# A nanobody against a Bacillales transglycosylase

A lysine on one helix of this Bacillales transglycosylase is surrounded by the starting nanobody, hydrogen-bonding with CDR1 while CDR2 leans against it. From there the site runs across neighboring helices to a patch of strands and loops. Nothing here is measured in a laboratory: the structures are predicted, and each effect is judged from a computed assessment of the interface.

Target sequence: MINLVCNEGCGQEFILISYGTEIVKDDVERVGFSCPHCGKVYTAYYQNSVTKQLQEELAALQRKLRRGISAKQADSLDKRIRKTKRKLAAAMDDLRKEVEAG

Starting nanobody: EVQLLESGGGLVQPGGSLRLSCAASGRTSLINAMGWFRQAPGKGREFVATINLITDASYYGDSVKGRFTISRDNSKNTAYLQMNSLRAEDTAVYYCAASPKLIIPANGERDYDYWGQGTQVTVSS

Co-folded model of the target and the binder:
């Protein structure tokens, strides 16, 4: 739980319990929250099937690295994790620009 | 296993500036966000700032917004906190923290698995 101030709306404090998701078109979802007092919507990020798959891949790779593995396996996973982070960053940025432009 | 090493704390006059650094080492591929919390004497630990290491998105606590800036060095897993226009109420121990949280802002203590030892910042004339 997080105390927030509705800085872009009514200015009242509220408690954020969890982020919500909303379909905005096709397979594109907006992840965020709204102020319970005035309804102002705050967007944390957008996601689609591509970014979700990259997030799942990254999480799986990071879980594998947390387990005890050989140094050779760790080096290989580290390279894949860095590459997957770059792909995810690019995909999320492209999606945000697309959604916010249209 | 991730280790966090803080530096840059000290004594400064009101209105002055300080820059804190936090270097992450070990299995740094496991962390996706870095942030700062602070604790003044007799108070709970307060969120200060966080930066997502994938998106570079940053978020600030209300008491420091506009005065503090979090940034990072892409090549070194190092986060920085530039503190400007310092006030007496900014006096606290500042803690660096790192989070495995992937995308959603990591602005609660429970979101952070790794913590530094803290560095003292004292704002006093």

Numbering is sequential along each chain, with no antibody scheme applied, and every substitution is in the nanobody.

## CDR1 and CDR3 along the helices

The first trial combines N32E and L102S. N32 hydrogen-bonds to target Q62 and K85, the lysine just described, while L102 lies against target Q55 and L58. Predicted binding is reduced. E32 keeps the bond to Q62 but only rests against K85, and S102 has no stable partner. Lost hydrogen bonding or lost nonpolar contact could be responsible.

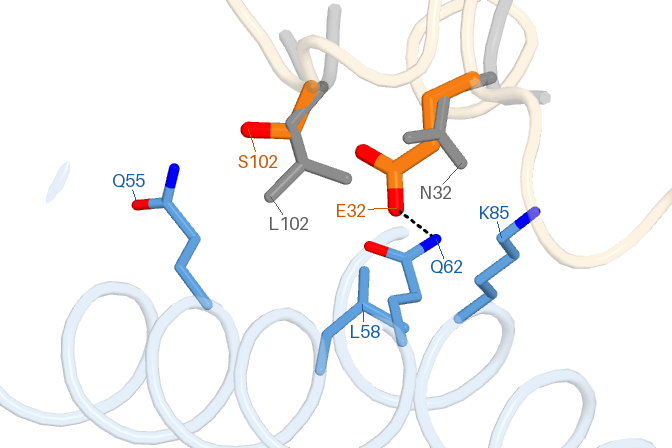
N32E and L102S near target Q55, L58, Q62 and K85, with old side chains gray, new ones orange and target residues blue. Only one of the repeated predictions is pictured each time, with dashes for its possible hydrogen bonds; the discussion ignores those that don't recur across predictions.

Next come L30Y, L102V and P105V. L30 touches target L65 and R66, L102 meets Q55 and L58, and P105 meets Y19. The combination ranks worse. All three positions keep their partners and even add backbone hydrogen bonds at 30 and 105, but binder R27 loses its bond to the target L65 backbone. No single cause stands out.

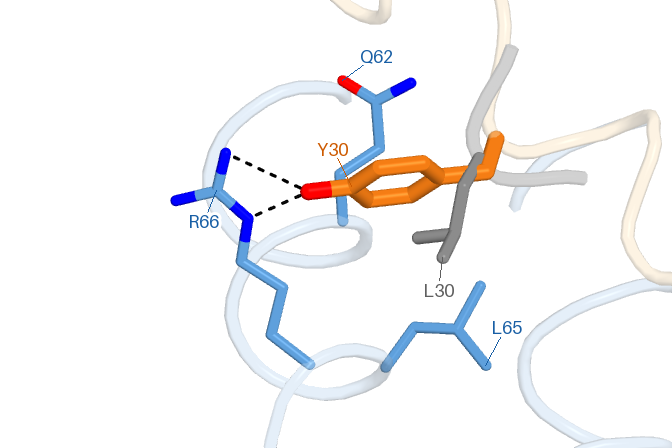
L30Y beside target Q62, L65 and R66.

N32Y alone replaces the amide that bonds to target Q62 and K85. The calculation disfavors it. The ring touches both residues without hydrogen-bonding to either, and neighboring CDR1 contacts rearrange, suggesting that a small polar group suits this spot better.

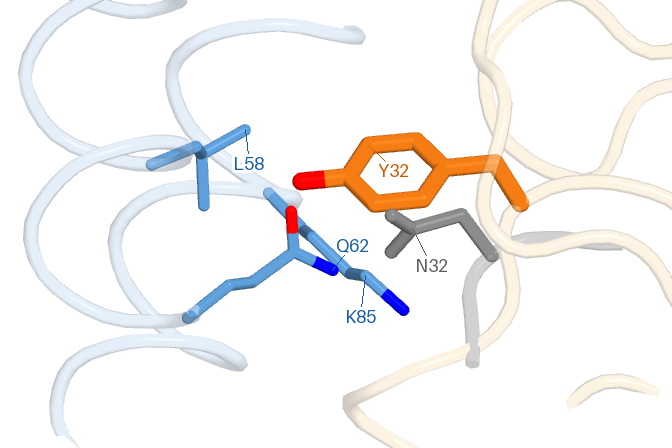
N32Y with target L58, Q62 and K85.

## CDR2, CDR3 and the surfaces around the tyrosines

N52F changes a CDR2 residue with no persistent target contact. Predicted binding improves, and this becomes the current lead. The ring only grazes target Y19 and A44, but binder T55 gains a hydrogen bond to the A44 backbone and R27 a salt bridge to target D75. The benefit may be indirect, through how the loops settle.

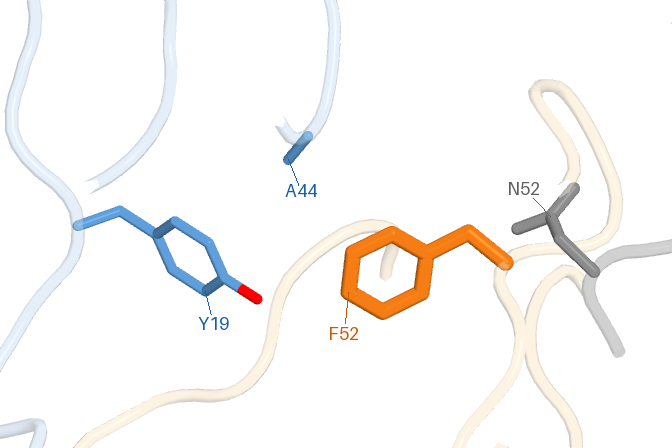
N52F near target Y19 and A44.

The following trial brings together S29L, I104T and A106T. S29 bonds to target D78, uses its backbone to hold Q62 and K85, and touches I81 and R82. I104 contacts target Y19, and A106 pairs backbones with M1. The predicted effect is strongly negative, and the model cannot place the nanobody reliably. Leucine cannot reproduce serine's bond to D78, though the other substitutions may matter too.

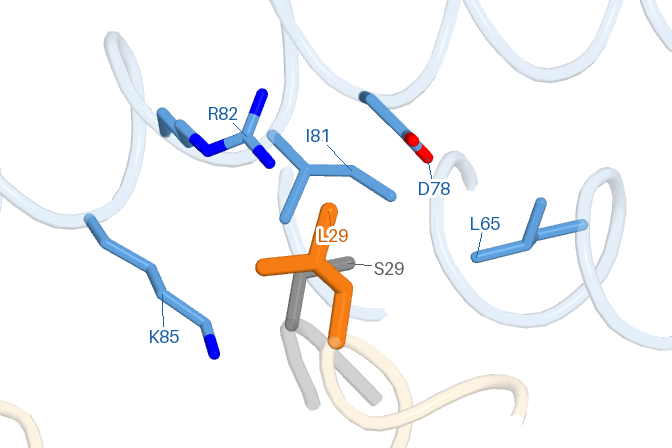
S29L among target L65, D78, I81, R82 and K85.

I103Y enlarges a side chain that touches target Y19 and Y45. It ranks far worse. The tyrosine keeps Y45 and loses Y19, which hardly explains so large a drop.

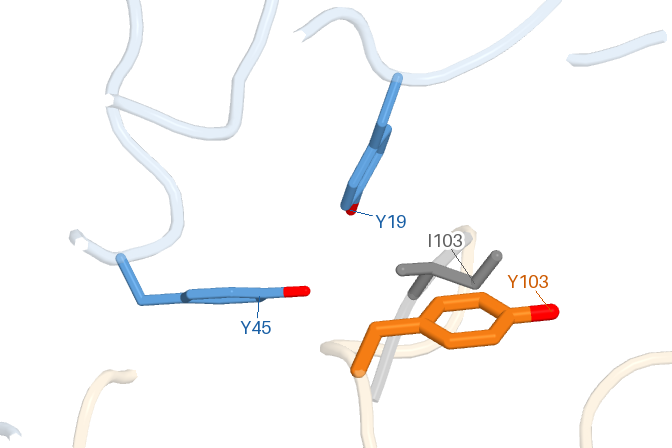
I103Y beside target Y19 and Y45.

Position 103 changes again in I103D, paired with P100L, where the proline only brushes target Q62 and R66. The pair is favored by the calculation and carried forward. L100 lies against R66, D103 retains both target tyrosines, and framework K65 gains a salt bridge to target E13. Leucine may suit the aliphatic stem of R66, but the two substitutions cannot be separated.

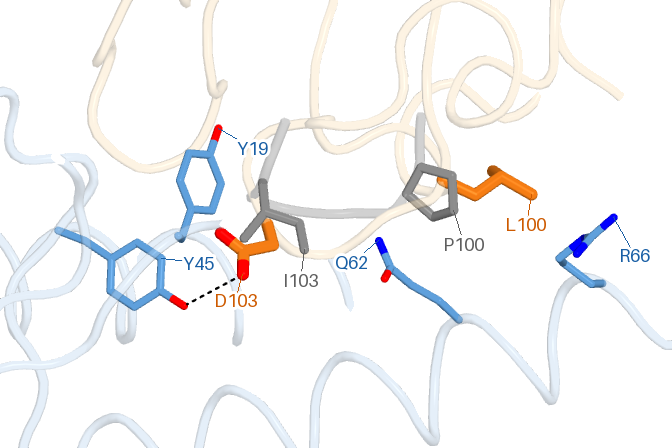
I103D and P100L with target Y19, Y45, Q62 and R66.

## The loop edges

L30T shortens a residue that touches target Q62, L65 and R66 and bonds to Q62 through its backbone. Predicted binding is essentially unchanged, so the current lead keeps leucine. Threonine gives up Q62 but still reaches L65 and R66, apparently enough here.

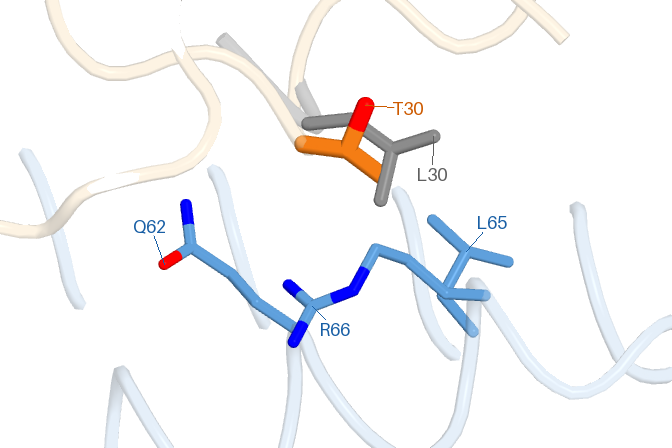
L30T against target Q62, L65 and R66.

K101R, D103Y and N107I follow in CDR3. K101 has no lasting target contact, D103 touches target Y19 and Y45, and N107 skims M1 and I2. Together they are expected to enhance affinity, and all three enter the current lead. R101 still has no partner. Y103 bonds through its backbone to Y45 and reaches Q55 and A59, while I107 offers a nonpolar surface to I2 and Y19. Since tyrosine at 103 was disfavored earlier, its value probably depends on the surrounding loop.

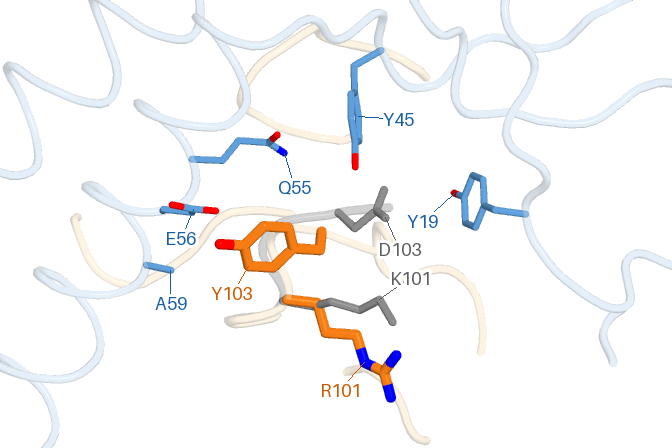
D103Y and K101R near target Y19, Y45, Q55, E56 and A59.

## Across the helical and strand faces

S29D and F52V alter the serine bonded to target D78 and the phenylalanine that now rests against target Y45. The variant ranks much worse, with no dependable bound arrangement. Aspartate could repel D78, and valine may be too short to reach Y45.

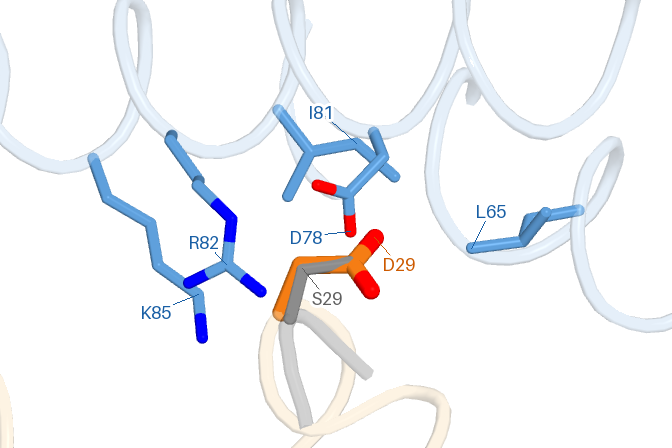
S29D laid onto the earlier design's pose, with target L65, D78, I81, R82 and K85.

S29G comes with I31L and L100A. Besides that same serine, these affect I31, whose backbone bonds to target K85, and L100, which touches R66. Predicted binding falls sharply. Backbone bonds at 29 and 31 survive, and A100 forms one to R66, but the position 29 contacts with D78, I81 and R82 vanish. Backbone bonding alone seems insufficient, although no one substitution can be blamed.

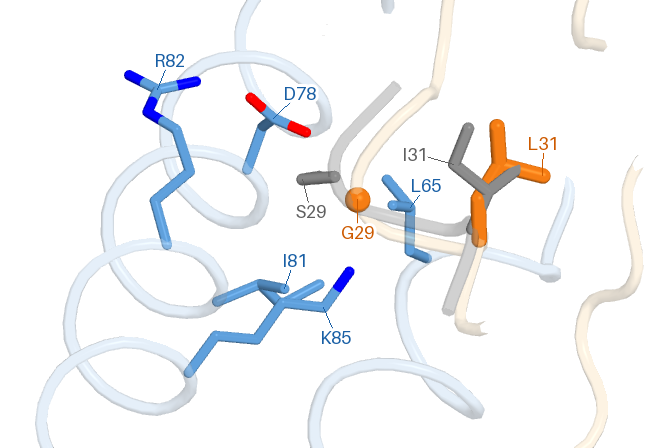
S29G and I31L with target L65, D78, I81, R82 and K85.

F52I and I107S change the residues lying against target Y45 and against target I2 and Y19, respectively. The calculation strongly disfavors the pair. I52 loses steady contact, S107 bonds to the target N3 backbone instead, and framework F47 leaves target I2 and L4. A new polar bond probably cannot repay so much lost nonpolar contact.

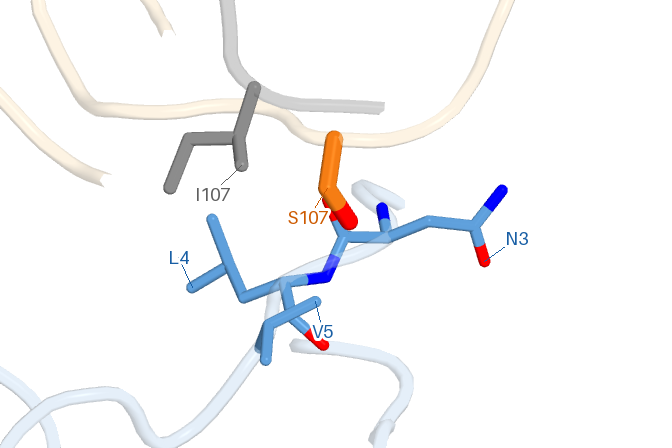
I107S near target N3, L4 and V5, with the old binder laid onto the new pose.

Y59K, L100K and Y103F are tried together. Y59 touches target F33 and Y42 and bonds to the backbone of T43 and A44. L100 meets target R66, and Y103 contacts Y45, Q55 and A59. A large reduction in affinity is expected. K59 merely grazes Y19, K100 puts positive charge beside R66, and F103 touches Y45, Q55 and M92 without the backbone bond. Lost aromatic contact at 59 and repulsion at 100 are both plausible causes.

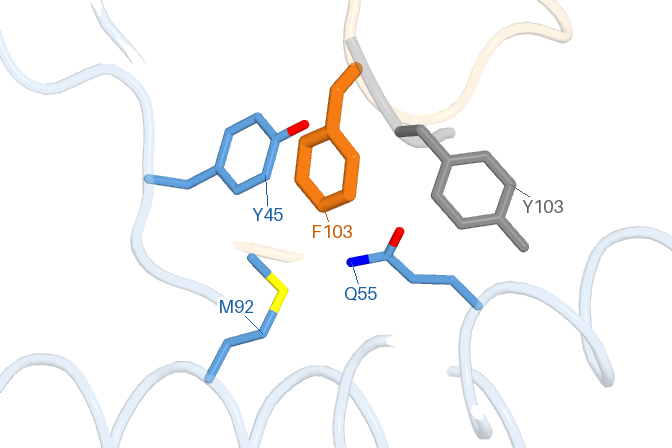
Y103F with target Y45, Q55 and M92, the old binder laid onto the new pose.

Y59R replaces that same tyrosine, alongside R27F, where the arginine touches target L65 and bonds to its backbone. The predicted effect is heavily negative. F27 meets L65 and A74 without a hydrogen bond, while R59 keeps only the bond to T43. As with lysine, leaving target F33 and Y42 may be costly.

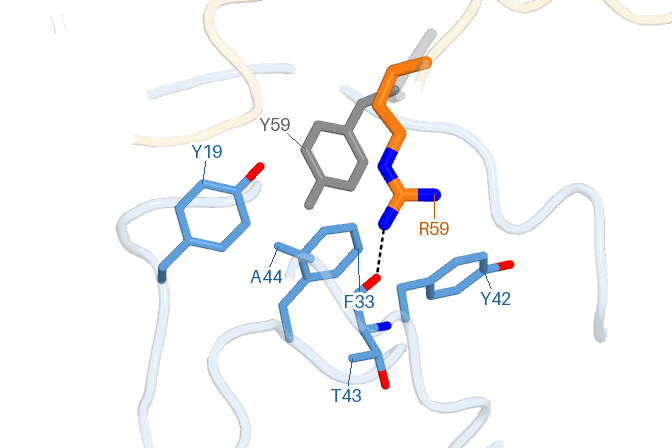
Y59R near target Y19, F33, Y42, T43 and A44.

In I54V, L100Q and Y103E, the original residues touch target K85, L88 and A89; R66; and Y45, Q55 and A59, respectively. Predicted binding is greatly reduced. V54 loses K85, and E103 keeps its backbone bond to Y45 but loses Q55 and A59. Q100 adds a hydrogen bond to R66, which apparently does not offset the thinner coverage of the helices.

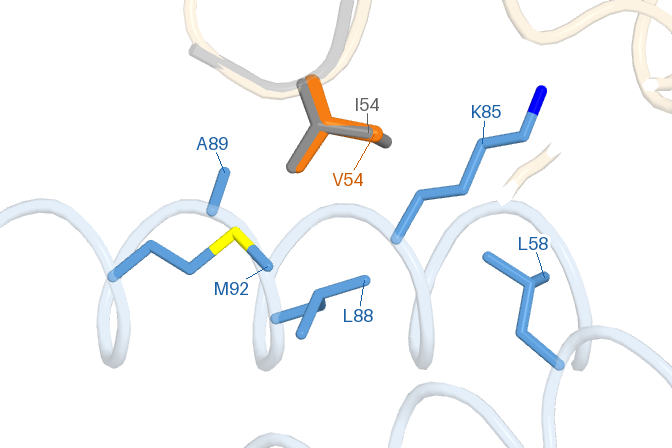
I54V with target L58, K85, L88, A89 and M92.

P105W replaces a proline that bonds through its backbone to target Y19 and touches Y19, A44 and Y45. It ranks far below the current lead. Tryptophan spreads onto F33, Y42 and T43 but leaves Y45, while binder F47 loses target I2 and L4 and binder T55 loses its bond to A44. The bulky ring probably displaces the nanobody from the strands.

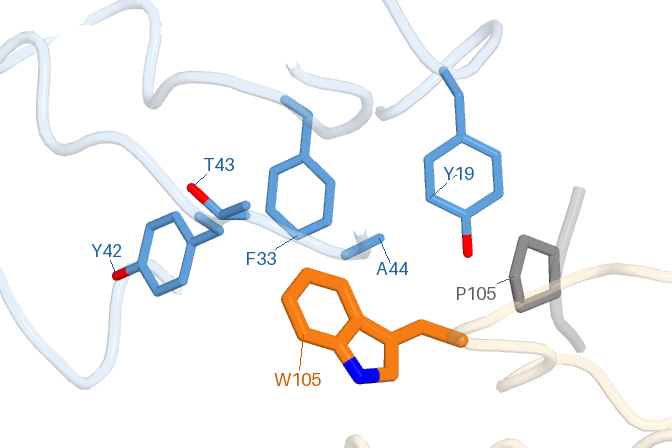
P105W with target Y19, F33, Y42, T43 and A44, the old binder laid onto the new pose.

## What the target wants

The best design carries N52F, P100L, K101R, I103Y and N107I. It ranks far better than the start, with a confidently predicted interface.

Final nanobody: EVQLLESGGGLVQPGGSLRLSCAASGRTSLINAMGWFRQAPGKGREFVATIFLITDASYYGDSVKGRFTISRDNSKNTAYLQMNSLRAEDTAVYYCAASLRLYIPAIGERDYDYWGQGTQVTVSS

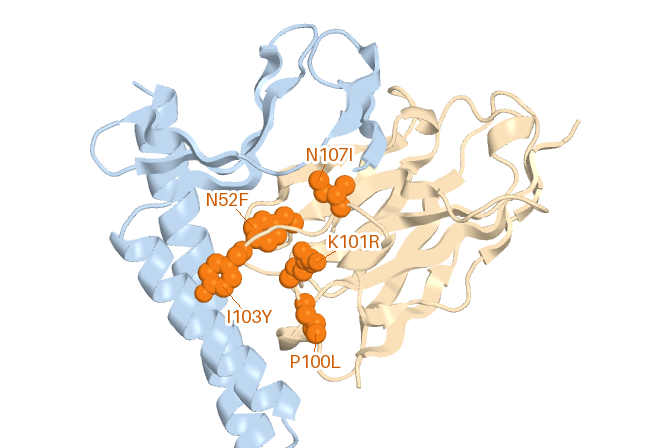
The whole final complex, with the target pale blue, the binder pale orange and side chains that differ from the start as orange spheres.

On the helices, the predictions favor small polar residues in CDR1: S29 against target D78, and N32 against Q62, with the loop backbone holding K85. Nonpolar binder residues I54, L100 and L102 cover the surrounding surface, while position 30 accepts leucine or threonine.

Toward the strands, they favor aromatics at binder 52 and 59, facing target Y45 and F33/Y42, a compact proline at 105, and a nonpolar residue at 107 against target I2 and Y19. Tyrosine at 103 links strand to helix, but is favored only in the remodeled CDR3.

The calculations argue against large rings at 32 or 105. They also caution against replacing S29, shrinking F52, or placing positive charge at 59 or 100, though those changes were only tried in combination. Additional contacts are a poor guide when they come at the expense of existing ones.